The target is a thioredoxin-like fold domain-containing protein from a Thorarchaeota archaeon, and the sequence shown may be just one domain of it. The binder is a 125-residue nanobody (VHH), numbered sequentially along its chain and not by an antibody scheme.

Target sequence: MPGDNAFIPYHSTTSLPLPSGKVRRIHTPGGLALKPTLYLFTQDGCANCPAAKAVVNEAFEGSDVQVRTMDLREMDSDLEYILLEHQIFVASTPAIIVENNGSMKLLYSGKIPDVETIRREVREFR

Starting nanobody: QVQLVESGGGSVQAGGSLRLSCAASGRTSSIQAMAWFRQAPGKERENVAVILWSDGNAYYAESVKGRFTISRDNAKNTVYLQMNSLKPEDTAVYYCAAKTSGRGIVLYYSYYDYWGQGTQVTVSS

Predicted structure:
Amino acid sequence: MPGDNAFIPYHSTTSLPLPSGKVRRIHTPGGLALKPTLYLFTQDGCANCPAAKAVVNEAFEGSDVQVRTMDLREMDSDLEYILLEHQIFVASTPAIIVENNGSMKLLYSGKIPDVETIRREVREFR
Amino acid sequence: QVQLVESGGGSVQAGGSLRLSCAASGRTSSIQAMAWFRQAPGKERENVAVILWSDGNAYYAESVKGRFTISRDNAKNTVYLQMNSLKPEDTAVYYCAAKTSGRGIVLYYSYYDYWGQGTQVTVSS
Repeated sequence: MPGDNAFIPYHSTTSLPLPSGKVRRIHTPGGLALKPTLYLFTQDGCANCPAAKAVVNEAFEGSDVQVRTMDLREMDSDLEYILLEHQIFVASTPAIIVENNGSMKLLYSGKIPDVETIRREVREFR
Repeated sequence: QVQLVESGGGSVQAGGSLRLSCAASGRTSSIQAMAWFRQAPGKERENVAVILWSDGNAYYAESVKGRFTISRDNAKNTVYLQMNSLKPEDTAVYYCAAKTSGRGIVLYYSYYDYWGQGTQVTVSS
């Protein structure tokens, strides 16, 4: 009988060293049921940042999406390293990045989405 | 102790190309990264592209990926921004900046210690 060449399931936790000496885990056991994290980056003097905060809050209040709003001054070297490893560069604010199970995508930079659009984009990133 | 001089700005029609240059002088051995920033009237200053000195890796804003290329010439201590397929929204004053501190984030403009005077880029439709 022919051997089974079936799809090898996605597996394994990978631990990557970070500049701080902490270890990044980019997968969990089982790997497929993680809840997304949405990063909203802001800075002082960002005219569009209050509106972006409002959109993100309305879109995901009460959902399983973890929203983290961060000023650029709060971005530590570990997070910067992770973003650059994904070729994600926060060039302007507001910046909206979705992360799930070690995958990341820059959704918006310097622009404010509407609520329905960002809900769909995050849903599709699961 | 680092001085930066930009050149290459000017006017061009949409779809055109420009190449900016930034010549660094002084204590250039302390440079850890160099970047291009831009600021359009009524808008916030934004980071356009960064090149790391340690490995030569380059990073780009999403709005310019595939159109702009940052590069360096170590022999001349000069950084370039090749700008292709220019659009009217690329109109801005472009600034060269250098980061020499061992700390901070390459994104955040306050962590860049040295700045050029800026060069105007105007893209007409």

The target site combines helix and loop. Helices supply Asn48, Leu72, Arg73, Glu80, Leu83 and Leu84, and a strand supplies Leu106. Loops contribute Gln43, Gly45 to Ala47, Met75 and the stretch from Gln87 to Thr93.

All structures and binding effects here are computed, and none has been tested by experiment. Each design is made from, and compared with, the best one so far, called the template. The first template is the starting nanobody, which has no reliably modeled position on the target.

## Design 1: I105Y

Consider I105Y, in the binder's CDR3. Relative to the template, predicted affinity is lowered. The change replaces a branched aliphatic side chain with a larger aromatic one bearing a hydroxyl. Neither version settles into a dependable pose, so no contact explains the loss.

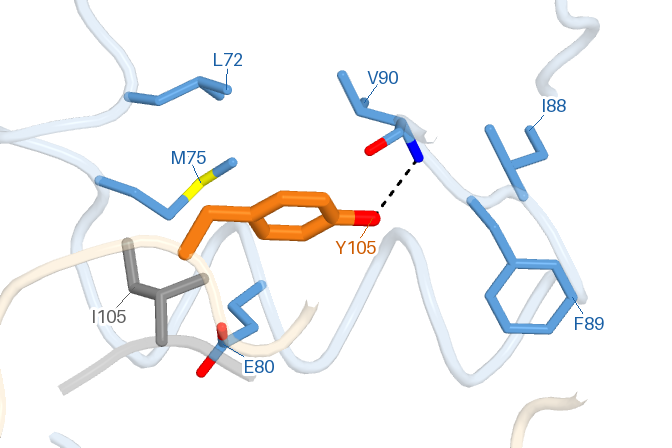
I105Y near target Leu72, Met75, Glu80, Ile88, Phe89 and Val90, with the old side chain in gray, the new one in orange and target residues in blue. These views use one predicted model apiece and draw its polar contacts as dashes; the text goes by what most predictions agree on, which may be fewer bonds.

## Design 2: I105P

Engineered into the template, I105P loosens predicted binding. Proline removes a backbone NH and restricts the shapes CDR3 can adopt. That could be the cost, but the binder's placement is uncertain both before and after.

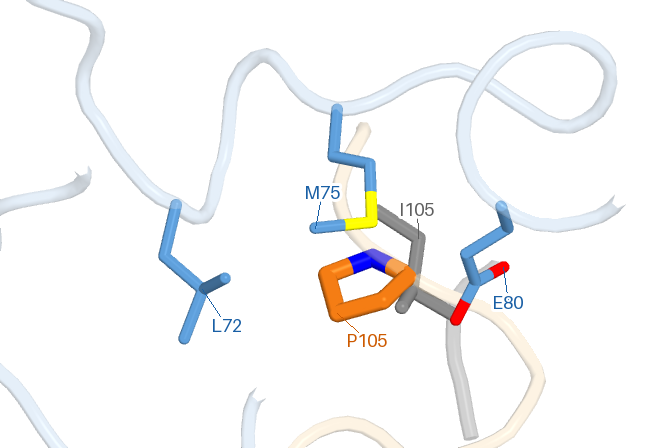
I105P with target Leu72, Met75 and Glu80.

## Design 3: G104L

Where G104L is made in CDR3, predicted affinity is roughly preserved. The binder can now be placed, with its new leucine just grazing the target's Glu80. Such marginal contact between a nonpolar side chain and an acidic residue probably offers little, and the template keeps Gly104.

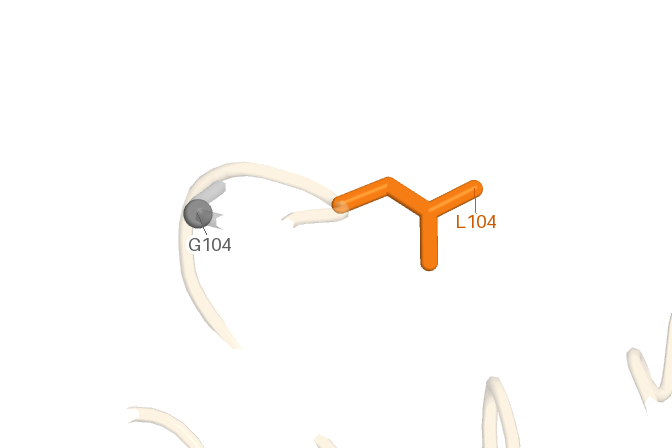
G104L, with the old binder laid onto the new pose and no target residue near enough to draw.

## Design 4: Y59S

Next is Y59S, in CDR2. Predicted verdict: loss. Serine retains a hydroxyl but gives up the aromatic ring and most of tyrosine's reach. The ring may therefore matter, although without a trustworthy pose for either version its partners cannot be identified.

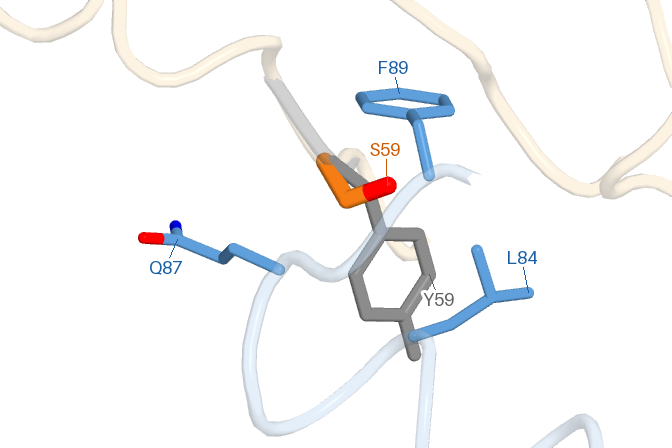
Y59S, with the old binder laid onto the new pose, beside target Leu84, Gln87 and Phe89.

## Design 5: A58L + I105Y + Y108F

Consider A58L + I105Y + Y108F. Predicted affinity falls below the template's. The design enlarges a CDR2 side chain, repeats the tyrosine at 105 and removes the hydroxyl at 108 in CDR3, and its pose remains unresolved. I105Y is unfavorable alone, so this result says little about the other two changes.

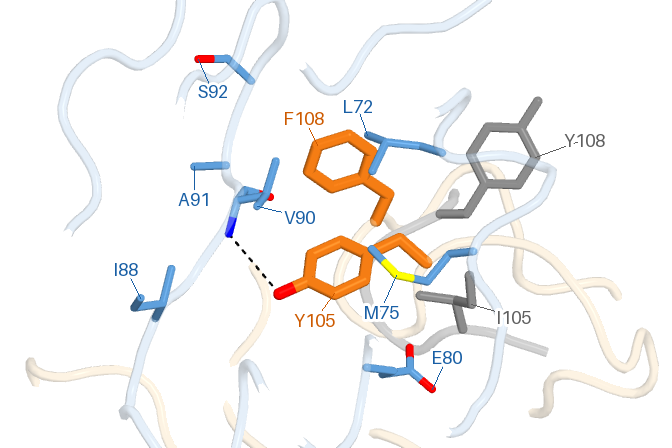
I105Y + Y108F with target Leu72, Met75, Glu80, Ile88, Val90, Ala91 and Ser92.

## Design 6: Y108R

Introduced into the template, Y108R weakens modeled binding. An aromatic CDR3 residue becomes a flexible, positively charged one. Either the missing ring or the added charge could be responsible, and with no reliable placement the contacts cannot decide between them.

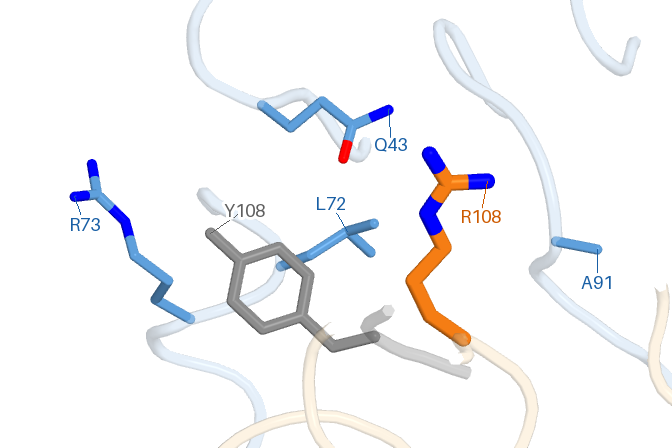
Y108R with target Gln43, Leu72, Arg73 and Ala91.

## Design 7: L107F

Where L107F is made in CDR3, predicted affinity climbs sharply. The previously unplaced binder takes up a defined pose, with Phe107 nestled against the target's Met75, Glu80, Leu83, Leu84, Phe89 and Val90.

Apart from Glu80, these residues are hydrophobic, and they form a patch spanning helix and loop. A broad, rigid phenyl ring plausibly fills it more completely than leucine can, anchoring the rest of CDR3. This design becomes the template.

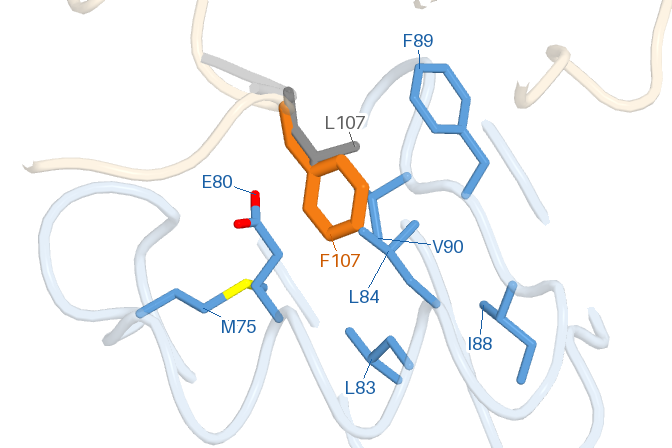
L107F among target Met75, Glu80, Leu83, Leu84, Ile88, Phe89 and Val90.

## Design 8: Y108W

Now Y108W. Predicted verdict: loss. In the template, the binder's Tyr108 hydrogen-bonds to the target's Asp44 and rests against Leu72 and Arg73. Tryptophan keeps the latter contacts and adds Gln43, but loses the bond to Asp44. A new hydrogen bond from the binder's Phe107 backbone to the target's Glu80 does not make up the difference.

Tyrosine's size and polar tip seem to suit this partly polar surface. The nearby target Arg73 also suggests charge repulsion as a reason for the earlier Y108R result.

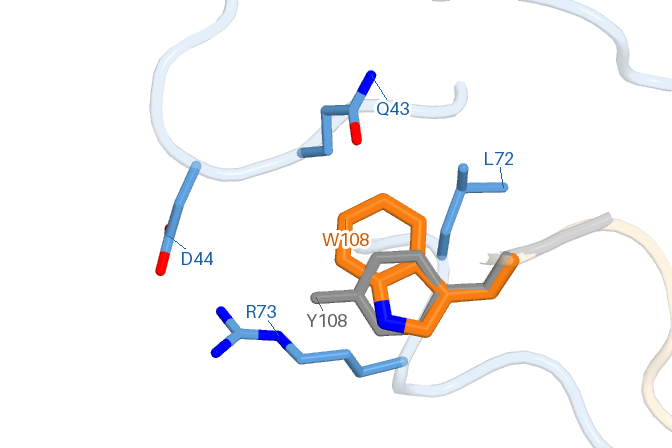
Y108W with target Gln43, Asp44, Leu72 and Arg73.

## Design 9: I105F

Consider I105F. Against the template, computed affinity is lowered. The binder's Ile105 lies against the target's Met75 and Glu80, and phenylalanine keeps both while extending to Asp76 and Ser77. The added surface is polar, so the ring may be shielding groups that prefer water without offering them a hydrogen bond. Both aromatic residues tried here have fared worse than isoleucine.

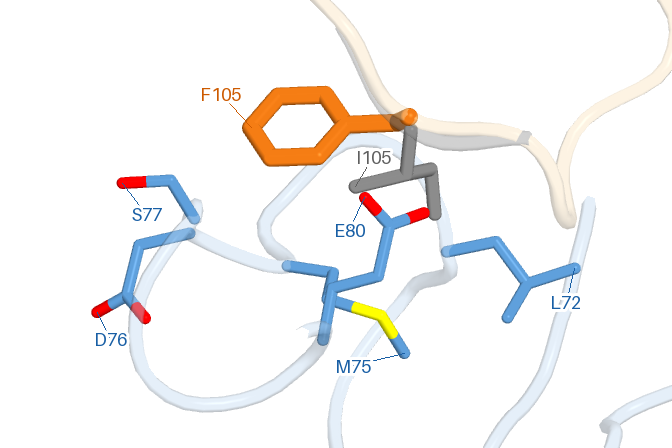
I105F with target Leu72, Met75, Asp76, Ser77 and Glu80.

## Design 10: Y59M

Built into the template, Y59M greatly loosens predicted binding. The binder's Tyr59 sits against the target's Leu84 and Phe89, and methionine touches the same residues, so the identity of the partners does not explain the drop. A flat, rigid ring probably fits them better than a flexible chain does. That reading also agrees with Y59S, which likewise removes the ring.

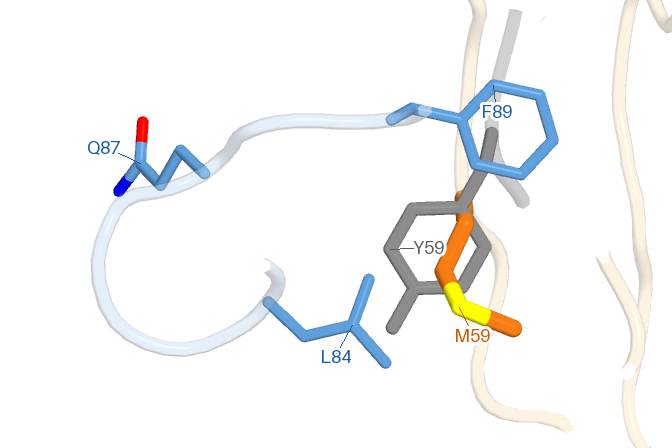
Y59M with target Leu84, Gln87 and Phe89.

## Design 11: G104R + I105N + V106I

Where G104R + I105N + V106I is made in CDR3, predicted affinity climbs. The binder's Arg104 only brushes the target's Glu80, as glycine did. Asn105 retains isoleucine's contacts with Met75 and Glu80 and adds a hydrogen bond to the target's Leu72 backbone. Ile106 keeps valine's backbone hydrogen bond to Glu80, while its longer side chain reaches the target's Leu84 and Phe89. Elsewhere, the binder's Tyr111 comes to rest on the target's Arg73.

The new polar bond and the extra hydrophobic packing are both plausible contributors, but no change is tested alone, so none can claim the gain. All three enter the template.

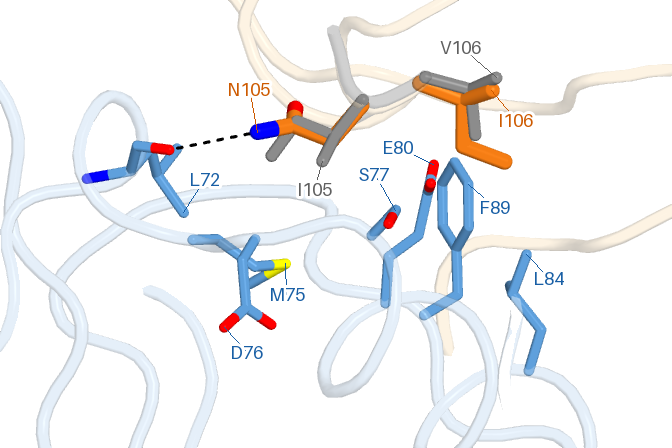
I105N + V106I with target Leu72, Met75, Asp76, Ser77, Glu80, Leu84 and Phe89.

## Design 12: Y109H

Next is Y109H, in CDR3. Predicted verdict: neutral. The binder's Tyr109 skims the target's Gln43 and Asp44, and the smaller histidine skims only Gln43. The position appears too peripheral for this exchange of rings to matter, and the template keeps tyrosine.

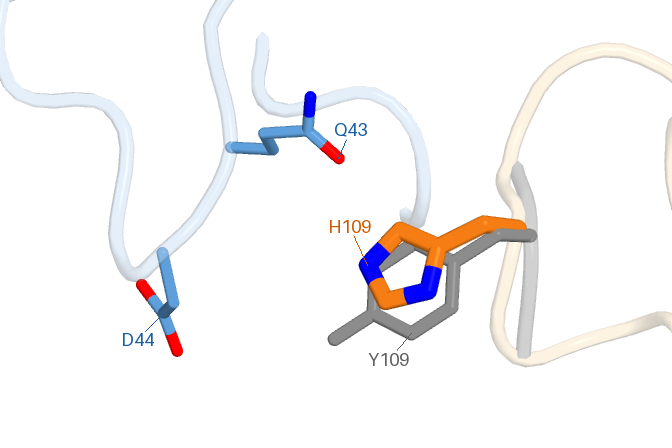
Y109H with target Gln43 and Asp44.

## Design 13: R104H

Consider R104H. Predicted affinity is neither appreciably raised nor lowered. Histidine trades arginine's glancing contact with the target's Glu80 for packing against Ser77. Arginine's positive charge therefore seems dispensable despite the acidic neighbor, and the neutral G104L result also points to a tolerant position. Arg104 stays.

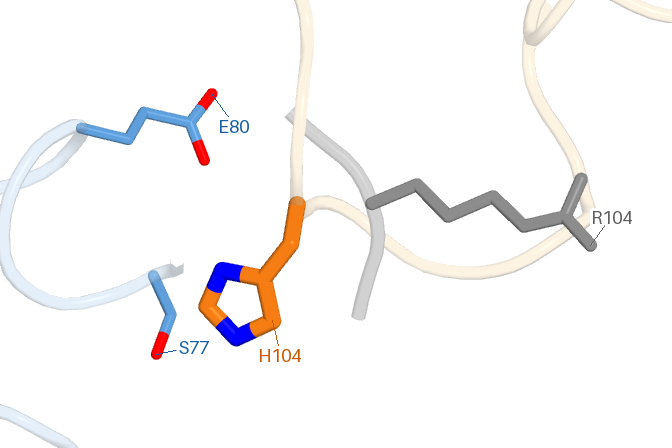
R104H with target Ser77 and Glu80.

## Design 14: V50A

Engineered into the template, V50A tightens predicted binding. This CDR2 residue touches the target's Phe89 both as valine and as alanine, so the contacts alone do not account for the gain. The smaller side chain may give Phe89 more room to settle among the binder's Tyr59, Ile106 and Phe107. Ala50 is carried into the template.

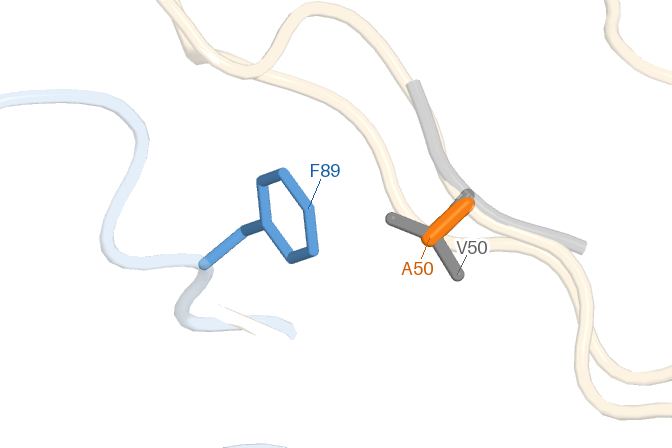
V50A with target Phe89.

## Design 15: S110D

Where S110D is made in CDR3, modeled affinity holds about level. Neither serine nor aspartate keeps up any contact with the target, which probably explains why the added negative charge has so little effect. The template retains Ser110.

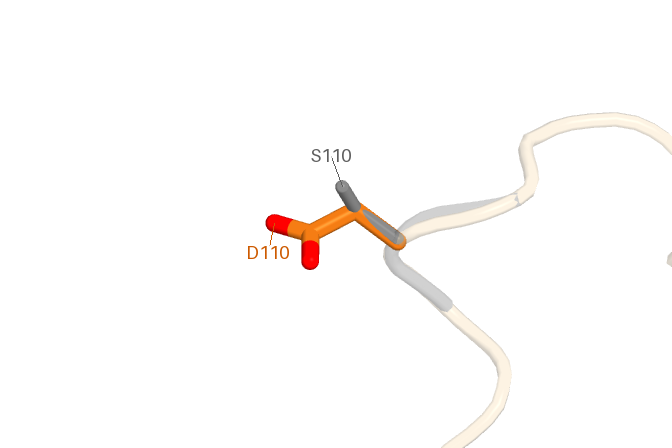
S110D, with no target residue close enough to draw.

## Design 16: F107L + Y108L + Y111F

Now F107L + Y108L + Y111F, all in CDR3. Predicted verdict: a large loss. The binder's Leu107 still meets the target's Met75, Phe89 and Val90 but loses phenylalanine's contacts with Glu80, Leu83 and Leu84. Leu108 keeps the target's Leu72 and Arg73 but loses Gln43, and Phe111 only grazes Arg73, which tyrosine lay against. The binder's framework Glu46 also loses contact with the target's Ala91.

Reversing L107F is a likely contributor, given that change's large effect alone, but the loss cannot be divided among the three. The template stands.

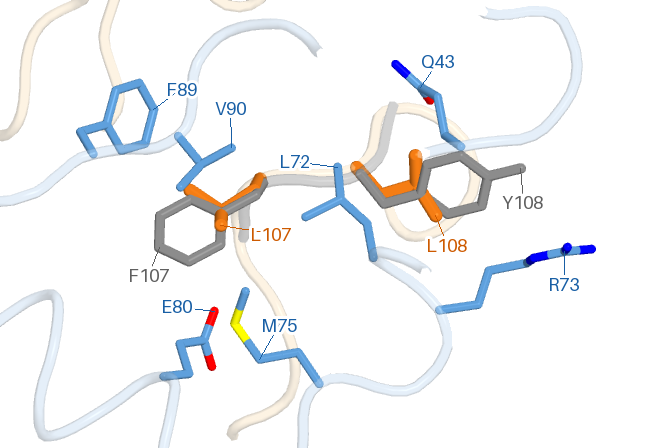
F107L + Y108L with target Gln43, Leu72, Arg73, Met75, Glu80, Phe89 and Val90.

## The resulting binder

The best overall is design 14, which carries V50A + G104R + I105N + V106I + L107F. It is predicted to bind far better than the starting nanobody, and its interface is modeled with confidence.

Final sequence: QVQLVESGGGSVQAGGSLRLSCAASGRTSSIQAMAWFRQAPGKERENVAAILWSDGNAYYAESVKGRFTISRDNAKNTVYLQMNSLKPEDTAVYYCAAKTSGRRNIFYYSYYDYWGQGTQVTVSS

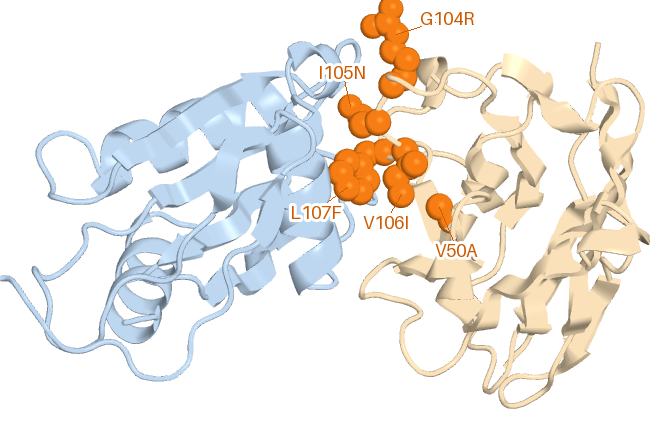
The whole final complex, with the target in pale blue, the binder in pale orange and side chains that differ from the start as orange spheres.

## What this target wants

The predictions favor an interface centered on the target's hydrophobic patch of Met75, Leu83, Leu84, Phe89 and Val90. The binder covers it with phenylalanine at 107, the clearest single gain, supported by tyrosine at 59 and isoleucine at 106. At 50, beside the target's Phe89, small alanine is preferred to valine.

Around the patch, the models favor side chains with polar groups. The binder's Asn105 bonds to the target's Leu72 backbone, though its benefit is seen only together with Arg104 and Ile106. Tyr108 lies against the target's Gln43, Leu72 and Arg73, and Tyr111 also meets Arg73. The backbone at binder position 106 bonds to the target's Glu80.

The framework extends the modeled interface, although these positions are never varied. The binder's Glu44 touches the target's Cys46 and bonds to the Ala47 backbone. Its Glu46 and Asn47 meet the target's Ala91, with Asn47 forming a backbone-to-backbone hydrogen bond there and also touching Phe89. Its Glu62 contacts the target's Leu106, and Lys65 bonds to the target's Gln87 backbone.

Binder positions 104, 109 and 110 tolerate the single changes tried. The predictions argue against leucine at 107, serine or methionine at 59, tyrosine, phenylalanine or proline at 105, and arginine or tryptophan at 108. They reward an aromatic ring placed in the hydrophobic patch, but not extra bulk along its polar rim.